# Side-chain swaps in a nanobody against a Bacillales cupin

The target is a cupin type-2 domain-containing protein from Bacillales.

Target sequence: MALSNIQQIIEERVFEIDKIAKFDPNNPQKNYFYETDKTVGAVWCLEPGQEVYLHSHSNVDDIWVCIEGTGTYFPDMENEIQIGKGMVILAKPNQIHGMRNTGEERFLFVGFAAGSLPMDITRY

Starting nanobody: QLQLVESGGGLVQAGGSMRLSCAASGSGDTIYMGWHRQAPGKQRELVAAISRSGAYYDDSVKGRFTISRDNTKNTVYLQMNSLKVEDTAVYYCARIGAFADEVRYWGQGTQVTVSS

Modelled complex:
Amino acid sequence: MALSNIQQIIEERVFEIDKIAKFDPNNPQKNYFYETDKTVGAVWCLEPGQEVYLHSHSNVDDIWVCIEGTGTYFPDMENEIQIGKGMVILAKPNQIHGMRNTGEERFLFVGFAAGSLPMDITRY
Amino acid sequence: QLQLVESGGGLVQAGGSMRLSCAASGSGDTIYMGWHRQAPGKQRELVAAISRSGAYYDDSVKGRFTISRDNTKNTVYLQMNSLKVEDTAVYYCARIGAFADEVRYWGQGTQVTVSS
Repeated sequence: MALSNIQQIIEERVFEIDKIAKFDPNNPQKNYFYETDKTVGAVWCLEPGQEVYLHSHSNVDDIWVCIEGTGTYFPDMENEIQIGKGMVILAKPNQIHGMRNTGEERFLFVGFAAGSLPMDITRY
Repeated sequence: QLQLVESGGGLVQAGGSMRLSCAASGSGDTIYMGWHRQAPGKQRELVAAISRSGAYYDDSVKGRFTISRDNTKNTVYLQMNSLKVEDTAVYYCARIGAFADEVRYWGQGTQVTVSS
């Protein structure tokens, strides 16, 4: 019997983004892959034109890591920033953030939140 | 899948107290738990939530309600004191998502009726 402890560690601690990612033609997708007392992780999957609405959290840092494709990051109600693979976005407590896939290809980013969970949400 | 079963509801006079229980069973964790309520003709609203980070309370119940948990019994409680007629509602246990306005699993609900 191969190491059952190692199989458990892999199942609990090693996440393959490609296997977690799920796209839907009608709605942006958020696929959680872990939740702890202090942090949570999810994969955001946006087809062209799909978006994450403008919002903020008072009780967590929100961190987006761009994995594949490109999109437009909204740090407030007035500004736009082009974002793509290898870029990381930090939204501190109460900082507005949103995202839209303004490109022609699928856009995938990983979101982490750290702080007091569950996080609150203010929508704009 | 995670199953949530509420108990402890019923009829109580205003000013009285009542404790609701929510037993969790099946597969899935209970890391973020809470209680919602739905008064007649109104939408469900979050009343209280609990995690290892602490507890949250809606302003309408703060100081009167206490959420707690017993991890050995996989059970979440809502202690309701100084009950008001306005607290009359169906109370639902919930496994809350990482966003506090998301719910992943609902219980069946238990009726709480506060008479004057």

Residues are numbered sequentially along each chain, without an antibody numbering scheme. All structures and binding changes here are computed predictions, not measurements.

## The site

The nanobody meets two main stretches of the target. One runs from Lys30 to Val40 through strands and a loop, and includes the acidic Glu35 and Asp37. The other is a loop from Gly115 to Arg123, offering exposed backbone and the nonpolar Leu117, Pro118, Met119 and Ile121.

All three of the binder's complementarity-determining regions (CDRs) take part. In CDR1, Ile31 and Tyr32 lie around target Thr36. CDR2 reaches target Asp37 and Leu117. In CDR3, Arg95 and Arg104 form salt bridges with target Glu35, while Ala98 and Ala100 hydrogen-bond backbone to backbone with target Met119. Both chains have a Tyr32, so watch which is meant.

Each variant is built from, and compared with, the best design so far, called the incumbent.

## Ile31Tyr

Binder Ile31, in CDR1, rests against target Thr36 and Asp37. Swapping it for tyrosine is predicted to destabilize the complex greatly, and the starting design remains the incumbent. The variant has no reliable modelled placement, so its contacts cannot be read. A long aromatic side chain may fit poorly where compact isoleucine sits.

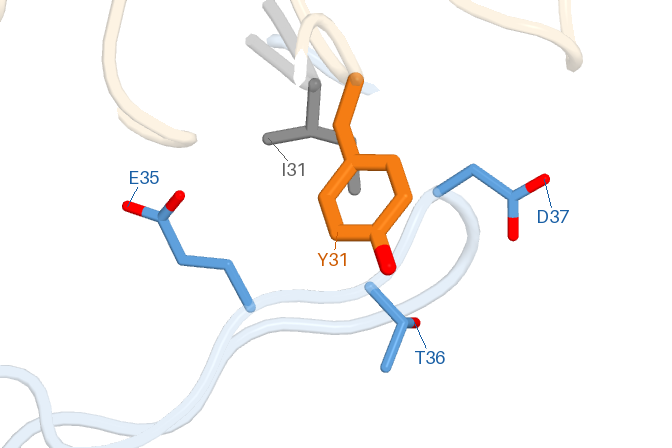
Ile31Tyr beside target Glu35, Thr36 and Asp37, with the old side chain in gray, the new one in orange and target residues in blue. In every panel, a dashed line is a polar contact in that particular model; the text follows the consensus of the predictions, so the two can differ.

## Arg104Glu

This swap reverses the charge of binder Arg104, a CDR3 salt-bridge partner of target Glu35. The variant ranks far worse and is set aside. No trustworthy pose emerges, but electrostatics suggests a cause: an attraction to Glu35 would become a repulsion between carboxylates.

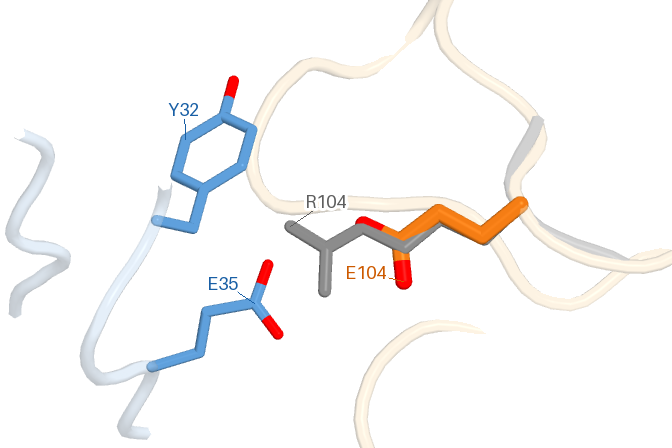
Arg104Glu laid onto the incumbent's pose, with target Tyr32 and Glu35.

## Thr30Pro and Arg104Glu

Binder Thr30, in CDR1, has no consistent target contact. It becomes proline while Arg104, the partner of target Glu35, again becomes glutamate. The pair is expected to hurt badly, and neither swap is kept. The binding geometry is again uncertain. Since the charge reversal is so damaging alone, this says little about the proline.

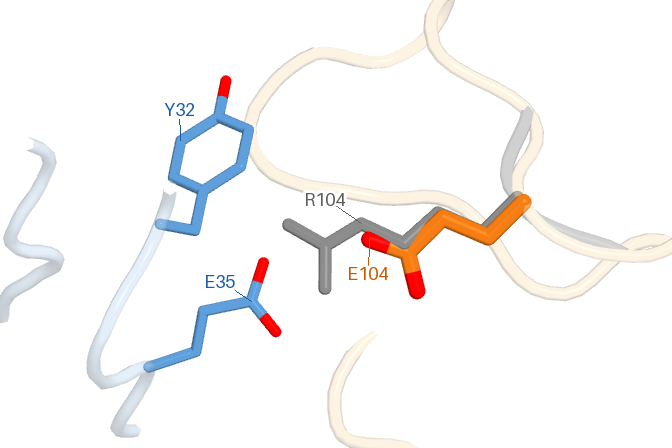
The Arg104Glu swap of this variant, superimposed on the incumbent's pose near target Tyr32 and Glu35.

## Phe99Leu

In CDR3, binder Phe99 lies against target His57, Met119 and Ile121. Leucine here is predicted to stabilize the complex, and this variant becomes the incumbent. Leu99 still meets Met119 and Ile121 but no longer reaches His57. The ring appears unnecessary, and a smaller side chain may settle more easily against these nonpolar neighbours. Touching more of the target does not always improve a prediction.

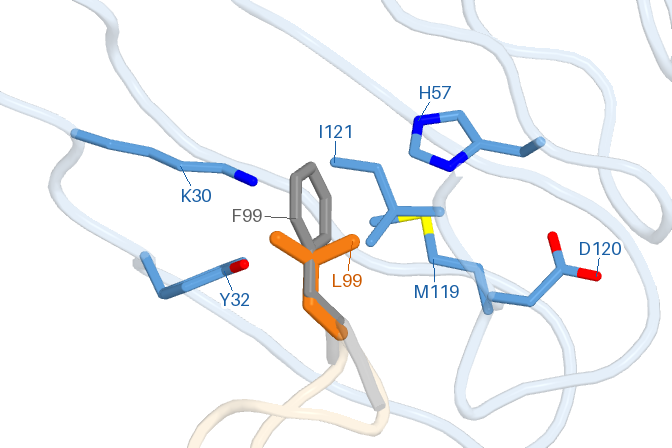
Phe99Leu among target Lys30, Tyr32, His57, Met119, Asp120 and Ile121.

## Ile31Arg and Ser53His

Arginine replaces binder Ile31, which touches target Thr36 and Asp37, and histidine replaces Ser53 in CDR2. That serine bonds to the backbone of target Asp37 in the starting design, but to that of Leu117 in the incumbent. Together the swaps are predicted to be very harmful, and both are dropped. The nanobody cannot be placed with confidence. Disturbed packing, a lost hydrogen bond or both could be responsible.

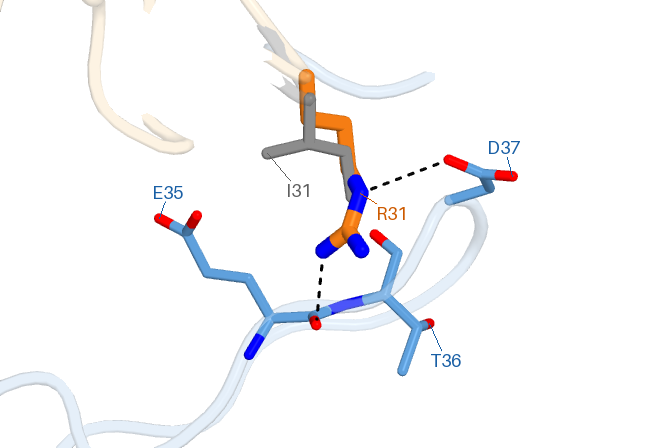
Ile31Arg next to target Glu35, Thr36 and Asp37.

## Ile31Asn and Arg52Asn

Binder Ile31 contacts target Thr36 and Asp37, while Arg52 in CDR2 leans on Asp37 and forms a salt bridge with it. With asparagine at both positions, the variant ranks far worse, so the incumbent stands. There is no dependable structure to inspect. Asparagine supplies neither isoleucine's nonpolar surface nor arginine's charge, though this variant cannot show which loss matters more.

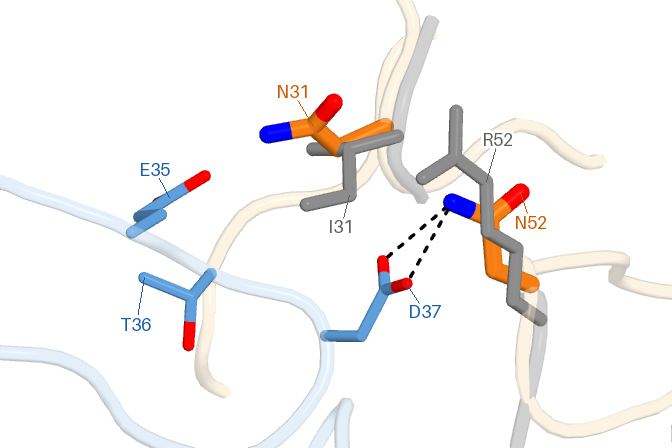
Ile31Asn and Arg52Asn with target Glu35, Thr36 and Asp37.

## Asp101Ala

In the incumbent's CDR3, Asp101 forms a salt bridge with target Arg123. Trimming it to alanine is predicted to be harmless but brings no clear gain, so aspartate stays. Ala101 makes no lasting contact, while binder Ala100 now touches target Pro118. That packing may offset the loss, or the bridge may be worth little, as is common where water competes for surface charges.

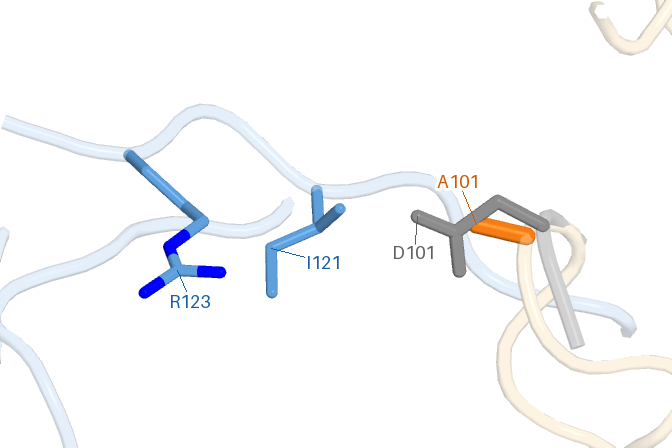
Asp101Ala near target Ile121 and Arg123.

## Glu102Phe

Binder Glu102, also in CDR3, hydrogen-bonds to target Tyr32. Phenylalanine in its place is expected to hurt severely and is not carried forward. The prediction settles on no convincing arrangement. Although an aromatic ring could in principle stack on tyrosine, it cannot replace the carboxylate as a hydrogen-bond acceptor, which may explain the result.

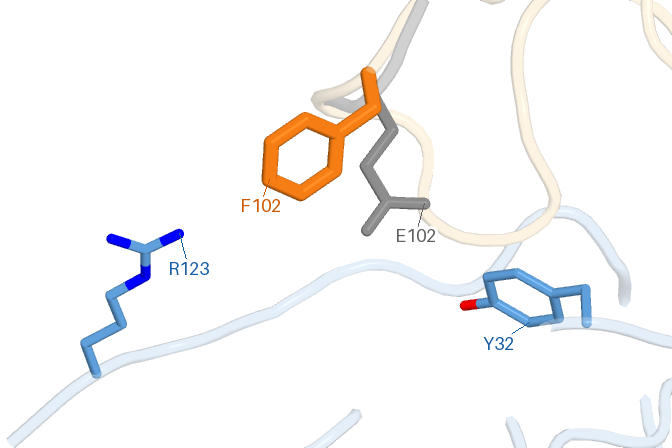
Glu102Phe with target Tyr32 and Arg123.

## Ser53Leu

This swap puts leucine at binder Ser53, which hydrogen-bonds to the backbone of target Leu117. A large destabilization is predicted, and serine is retained. With the pose unresolved, the reason is a guess: leucine may bring nonpolar bulk up to backbone groups that need a polar partner.

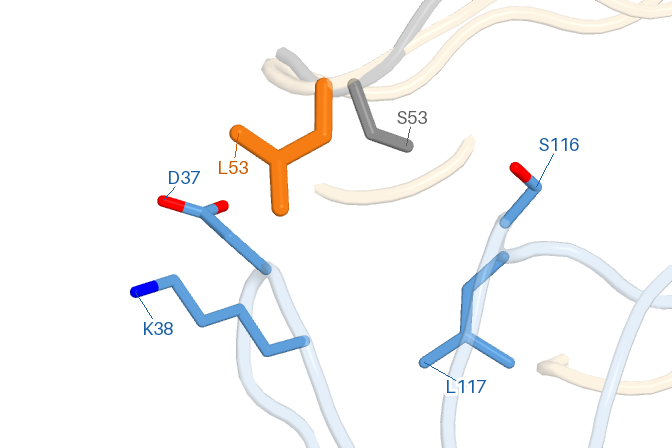
Ser53Leu beside target Asp37, Lys38, Ser116 and Leu117.

## Glu102Leu

Binder Glu102, the hydrogen-bond partner of target Tyr32, now becomes leucine. The variant ranks far below the incumbent and is discarded. It too lacks a credible pose. Leucine is much nearer to glutamate in size than phenylalanine is, so the two results point toward lost polarity or charge more than excess bulk.

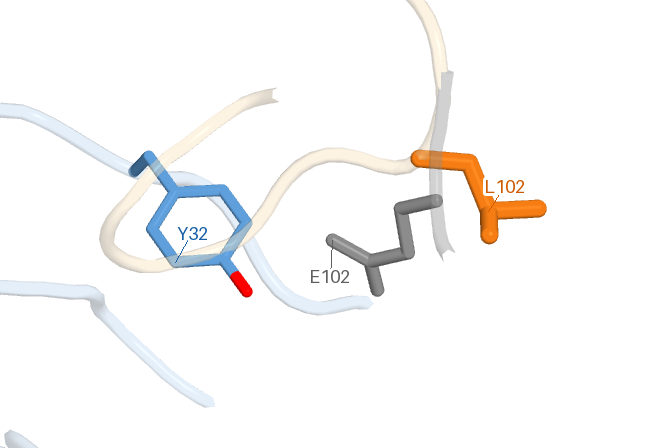
Glu102Leu overlaid on the incumbent's pose, with target Tyr32.

## Leu99Thr and Ala100Val

Two CDR3 neighbours change together. Binder Leu99, against target Met119 and Ile121, becomes threonine, and Ala100, whose backbone bonds to that of Met119, becomes valine. The combination is predicted to be helpful and becomes the incumbent.

Thr99 keeps leucine's partners. Val100 preserves the backbone bond and adds packing against target Pro118 and Asp120. Nearby, binder Asp101 now lies against target Ile121, and binder Glu102 against target Tyr32. CDR3 seems to fit more snugly, but this variant alone cannot assign the credit to either swap.

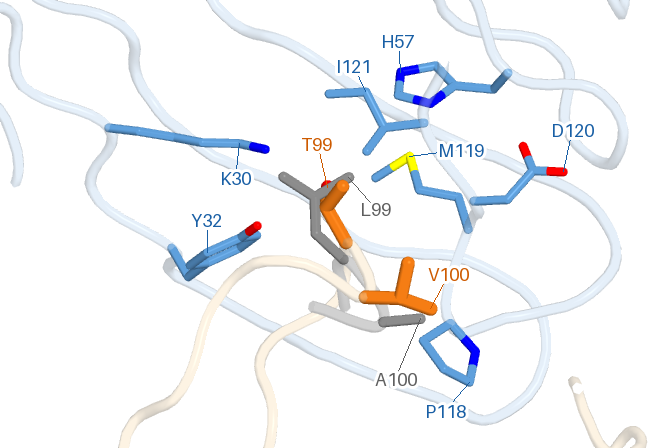
Leu99Thr and Ala100Val with target Lys30, Tyr32, His57 and Pro118 through Ile121.

## Thr99Leu

Binder Thr99, in contact with target Met119 and Ile121, returns to leucine while Val100 stays. The ranking is about the same, so the incumbent keeps threonine. Leu99 touches the same residues, though binder Asp101 loses its packing against Ile121.

This comparison separates the previous pair of swaps. With leucine and threonine nearly interchangeable at position 99, Ala100Val is the likely source of that predicted gain.

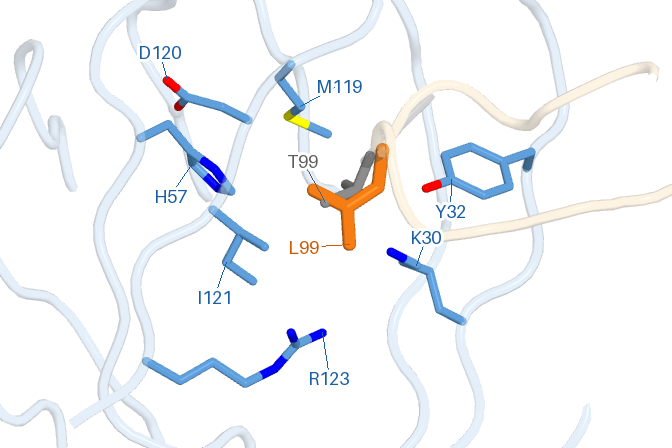
Thr99Leu amid target residues including Tyr32, His57, Met119 and Ile121.

## Ile31Trp and Asp101Val

Tryptophan replaces binder Ile31, which in this incumbent touches target Thr36. Valine replaces binder Asp101, which rests on target Ile121 and pairs with Arg123. These swaps are predicted to destabilize the complex severely, and neither is adopted. No contacts can be assigned reliably. Suspicion falls on the bulky tryptophan, given the results for Ile31Tyr and Asp101Ala, but valine is not tested alone.

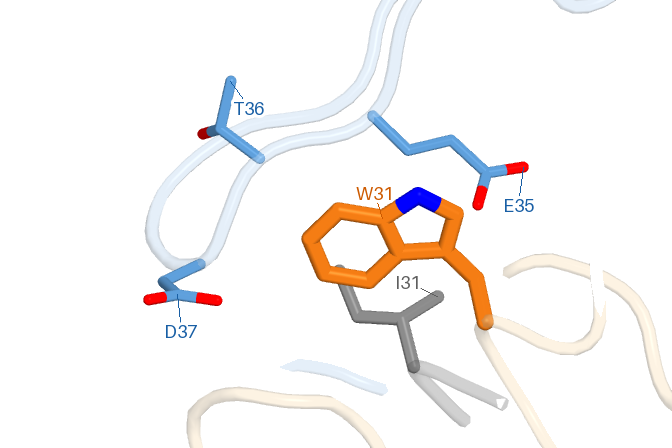
Ile31Trp alongside target Glu35, Thr36 and Asp37.

## Ser51Val

Binder Ser51, in CDR2, hydrogen-bonds to the backbone of target Leu117. With valine there, the design ranks far worse, leaving the incumbent unchanged. Its position on the target is uncertain. Valine removes the hydroxyl and branches close to the main chain, so it may both break the bond and crowd the target loop.

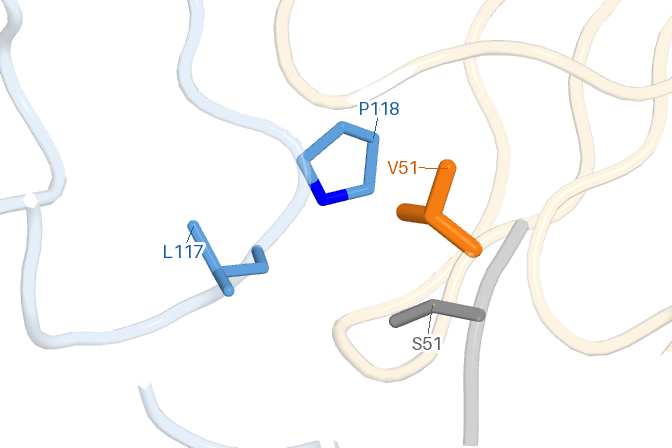
Ser51Val near target Leu117 and Pro118.

## Val100Leu

Binder Val100 sits against target Pro118 and Asp120, with its backbone bonded to Met119. Lengthening it to leucine is expected to help, and this variant takes over as the incumbent. Leu100 keeps the same partners, and binder Ile31 regains contact with target Asp37. The local contacts do not explain the gain by themselves. One reading that fits alanine, valine and leucine is that a longer nonpolar side chain covers this patch more fully.

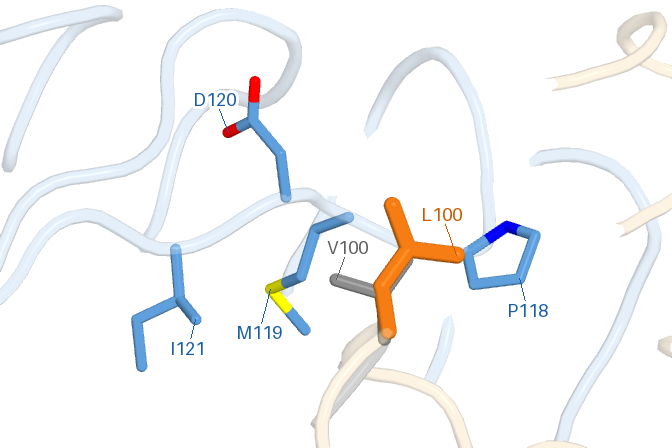
Val100Leu with target Pro118, Met119, Asp120 and Ile121.

## Tyr56His

Binder Tyr56 belongs to CDR2 but makes no persistent contact with the target. Histidine here is predicted to be neutral, and tyrosine stays. His56 does not engage the target either, which probably explains the indifference. Being in a CDR does not guarantee a place in the interface.

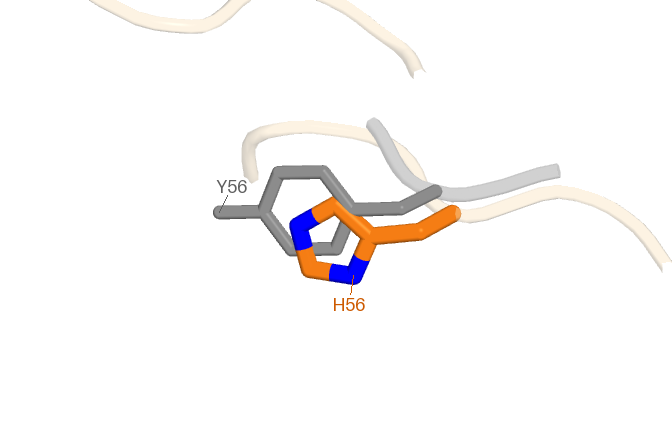
Tyr56His, with no target residue close enough to be drawn.

## Arg52Tyr

Binder Arg52 lies along target Asp37 and pairs with its charge. The swap to tyrosine is predicted to be harmful, so arginine is kept. Tyr52 still touches Asp37 and makes a backbone hydrogen bond to it, but the salt bridge is gone.

The neighbours change too. Binder Ser53 trades its bond to target Leu117 for bonds to Asp37, binder Ile31 leaves Asp37, and binder Tyr32 leaves target Val40. The new hydrogen bonds apparently do not repay the lost charge pairing and packing.

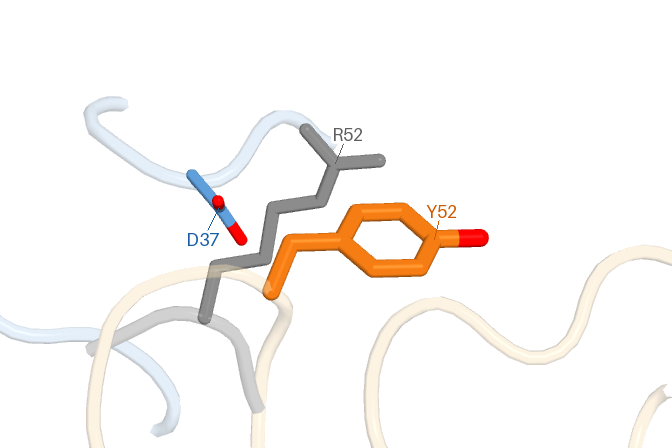
Arg52Tyr beside target Asp37.

## Ile31Asn

Binder Ile31, against target Thr36 and Asp37, becomes asparagine, this time with no accompanying swap. The variant ranks far worse and is not retained. Asn31 only grazes target Glu35. Binder Tyr32 also loses target Val40, and binder Ser53 loses its bond to target Leu117. Since asparagine is fairly close to isoleucine in size, nonpolar character and shape seem to matter here, perhaps by helping to seat the surrounding loops.

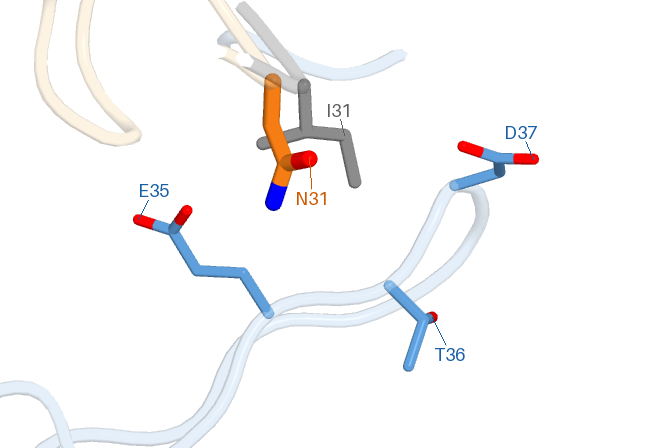
Ile31Asn near target Glu35, Thr36 and Asp37.

## Ser53Gln

In the incumbent, Ser53 touches target Ser116 and bonds to the backbone of Leu117. Glutamine is expected neither to help nor to hurt, so serine remains. Gln53 bonds instead to the backbones of target Asp37 and Gly115, while binder Tyr32 loses contact with target Val40. Set beside Ser53Leu, this suggests that the position accepts a larger side chain if it can still hydrogen-bond to the target's backbone.

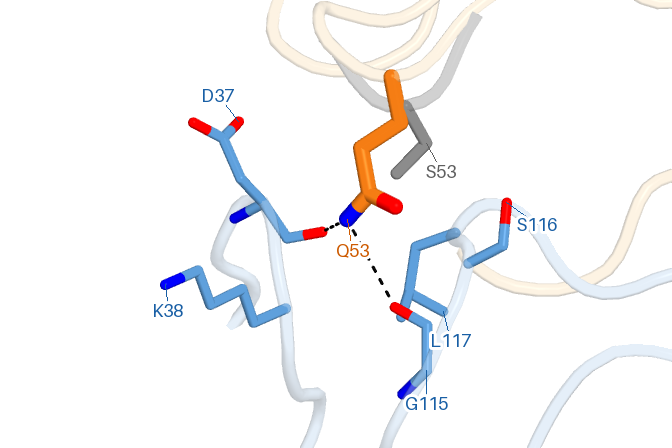
Ser53Gln among target Asp37, Lys38, Gly115, Ser116 and Leu117.

## The best-ranked design

The overall best is the incumbent produced by Val100Leu, which differs from the start by Phe99Thr and Ala100Leu. It ranks far better than the starting design, and its interface is predicted with moderate confidence.

Final sequence: QLQLVESGGGLVQAGGSMRLSCAASGSGDTIYMGWHRQAPGKQRELVAAISRSGAYYDDSVKGRFTISRDNTKNTVYLQMNSLKVEDTAVYYCARIGATLDEVRYWGQGTQVTVSS

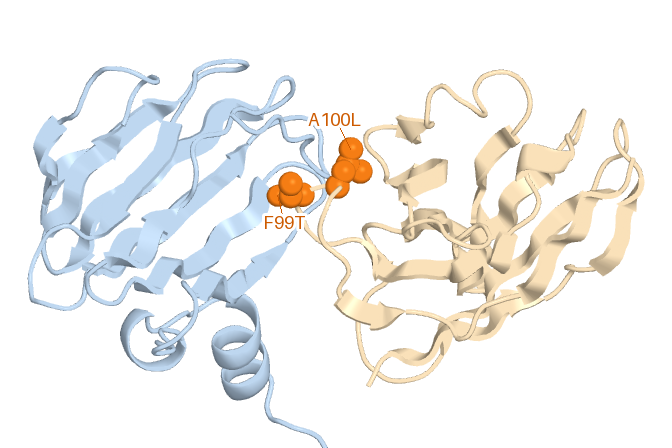
The whole final complex, with the target in pale blue, the binder in pale orange and the side chains that differ from the start as orange spheres.

## What this target wants from a binder

The predictions favor positive charge facing the target's acidic stretch, with binder Arg104 at Glu35 and binder Arg52 at Asp37. They also favor compact, nonpolar isoleucine at binder position 31, against target Thr36 and Asp37. Binder Tyr32 and Arg95 contact this stretch too, but no swap tests them.

Along target Pro118 to Ile121, the modelled CDR3 pairs its backbone with Met119 and packs side chains around it. Leucine ranks best of the residues tried at binder position 100, while position 99 does well with leucine or threonine in place of phenylalanine.

Polar partners are preferred elsewhere on the binder: serine at 51 for the backbone of target Leu117, serine or glutamine at 53 for nearby target backbone, and glutamate at 102 for target Tyr32 and Lys30. Binder position 56 tolerates histidine, and 101 tolerates alanine.

On the binder, the predictions argue against aromatic or polar replacements for Ile31, nonpolar side chains at 51, 53 or 102, loss of the positive charge at 52, and an acid at 104.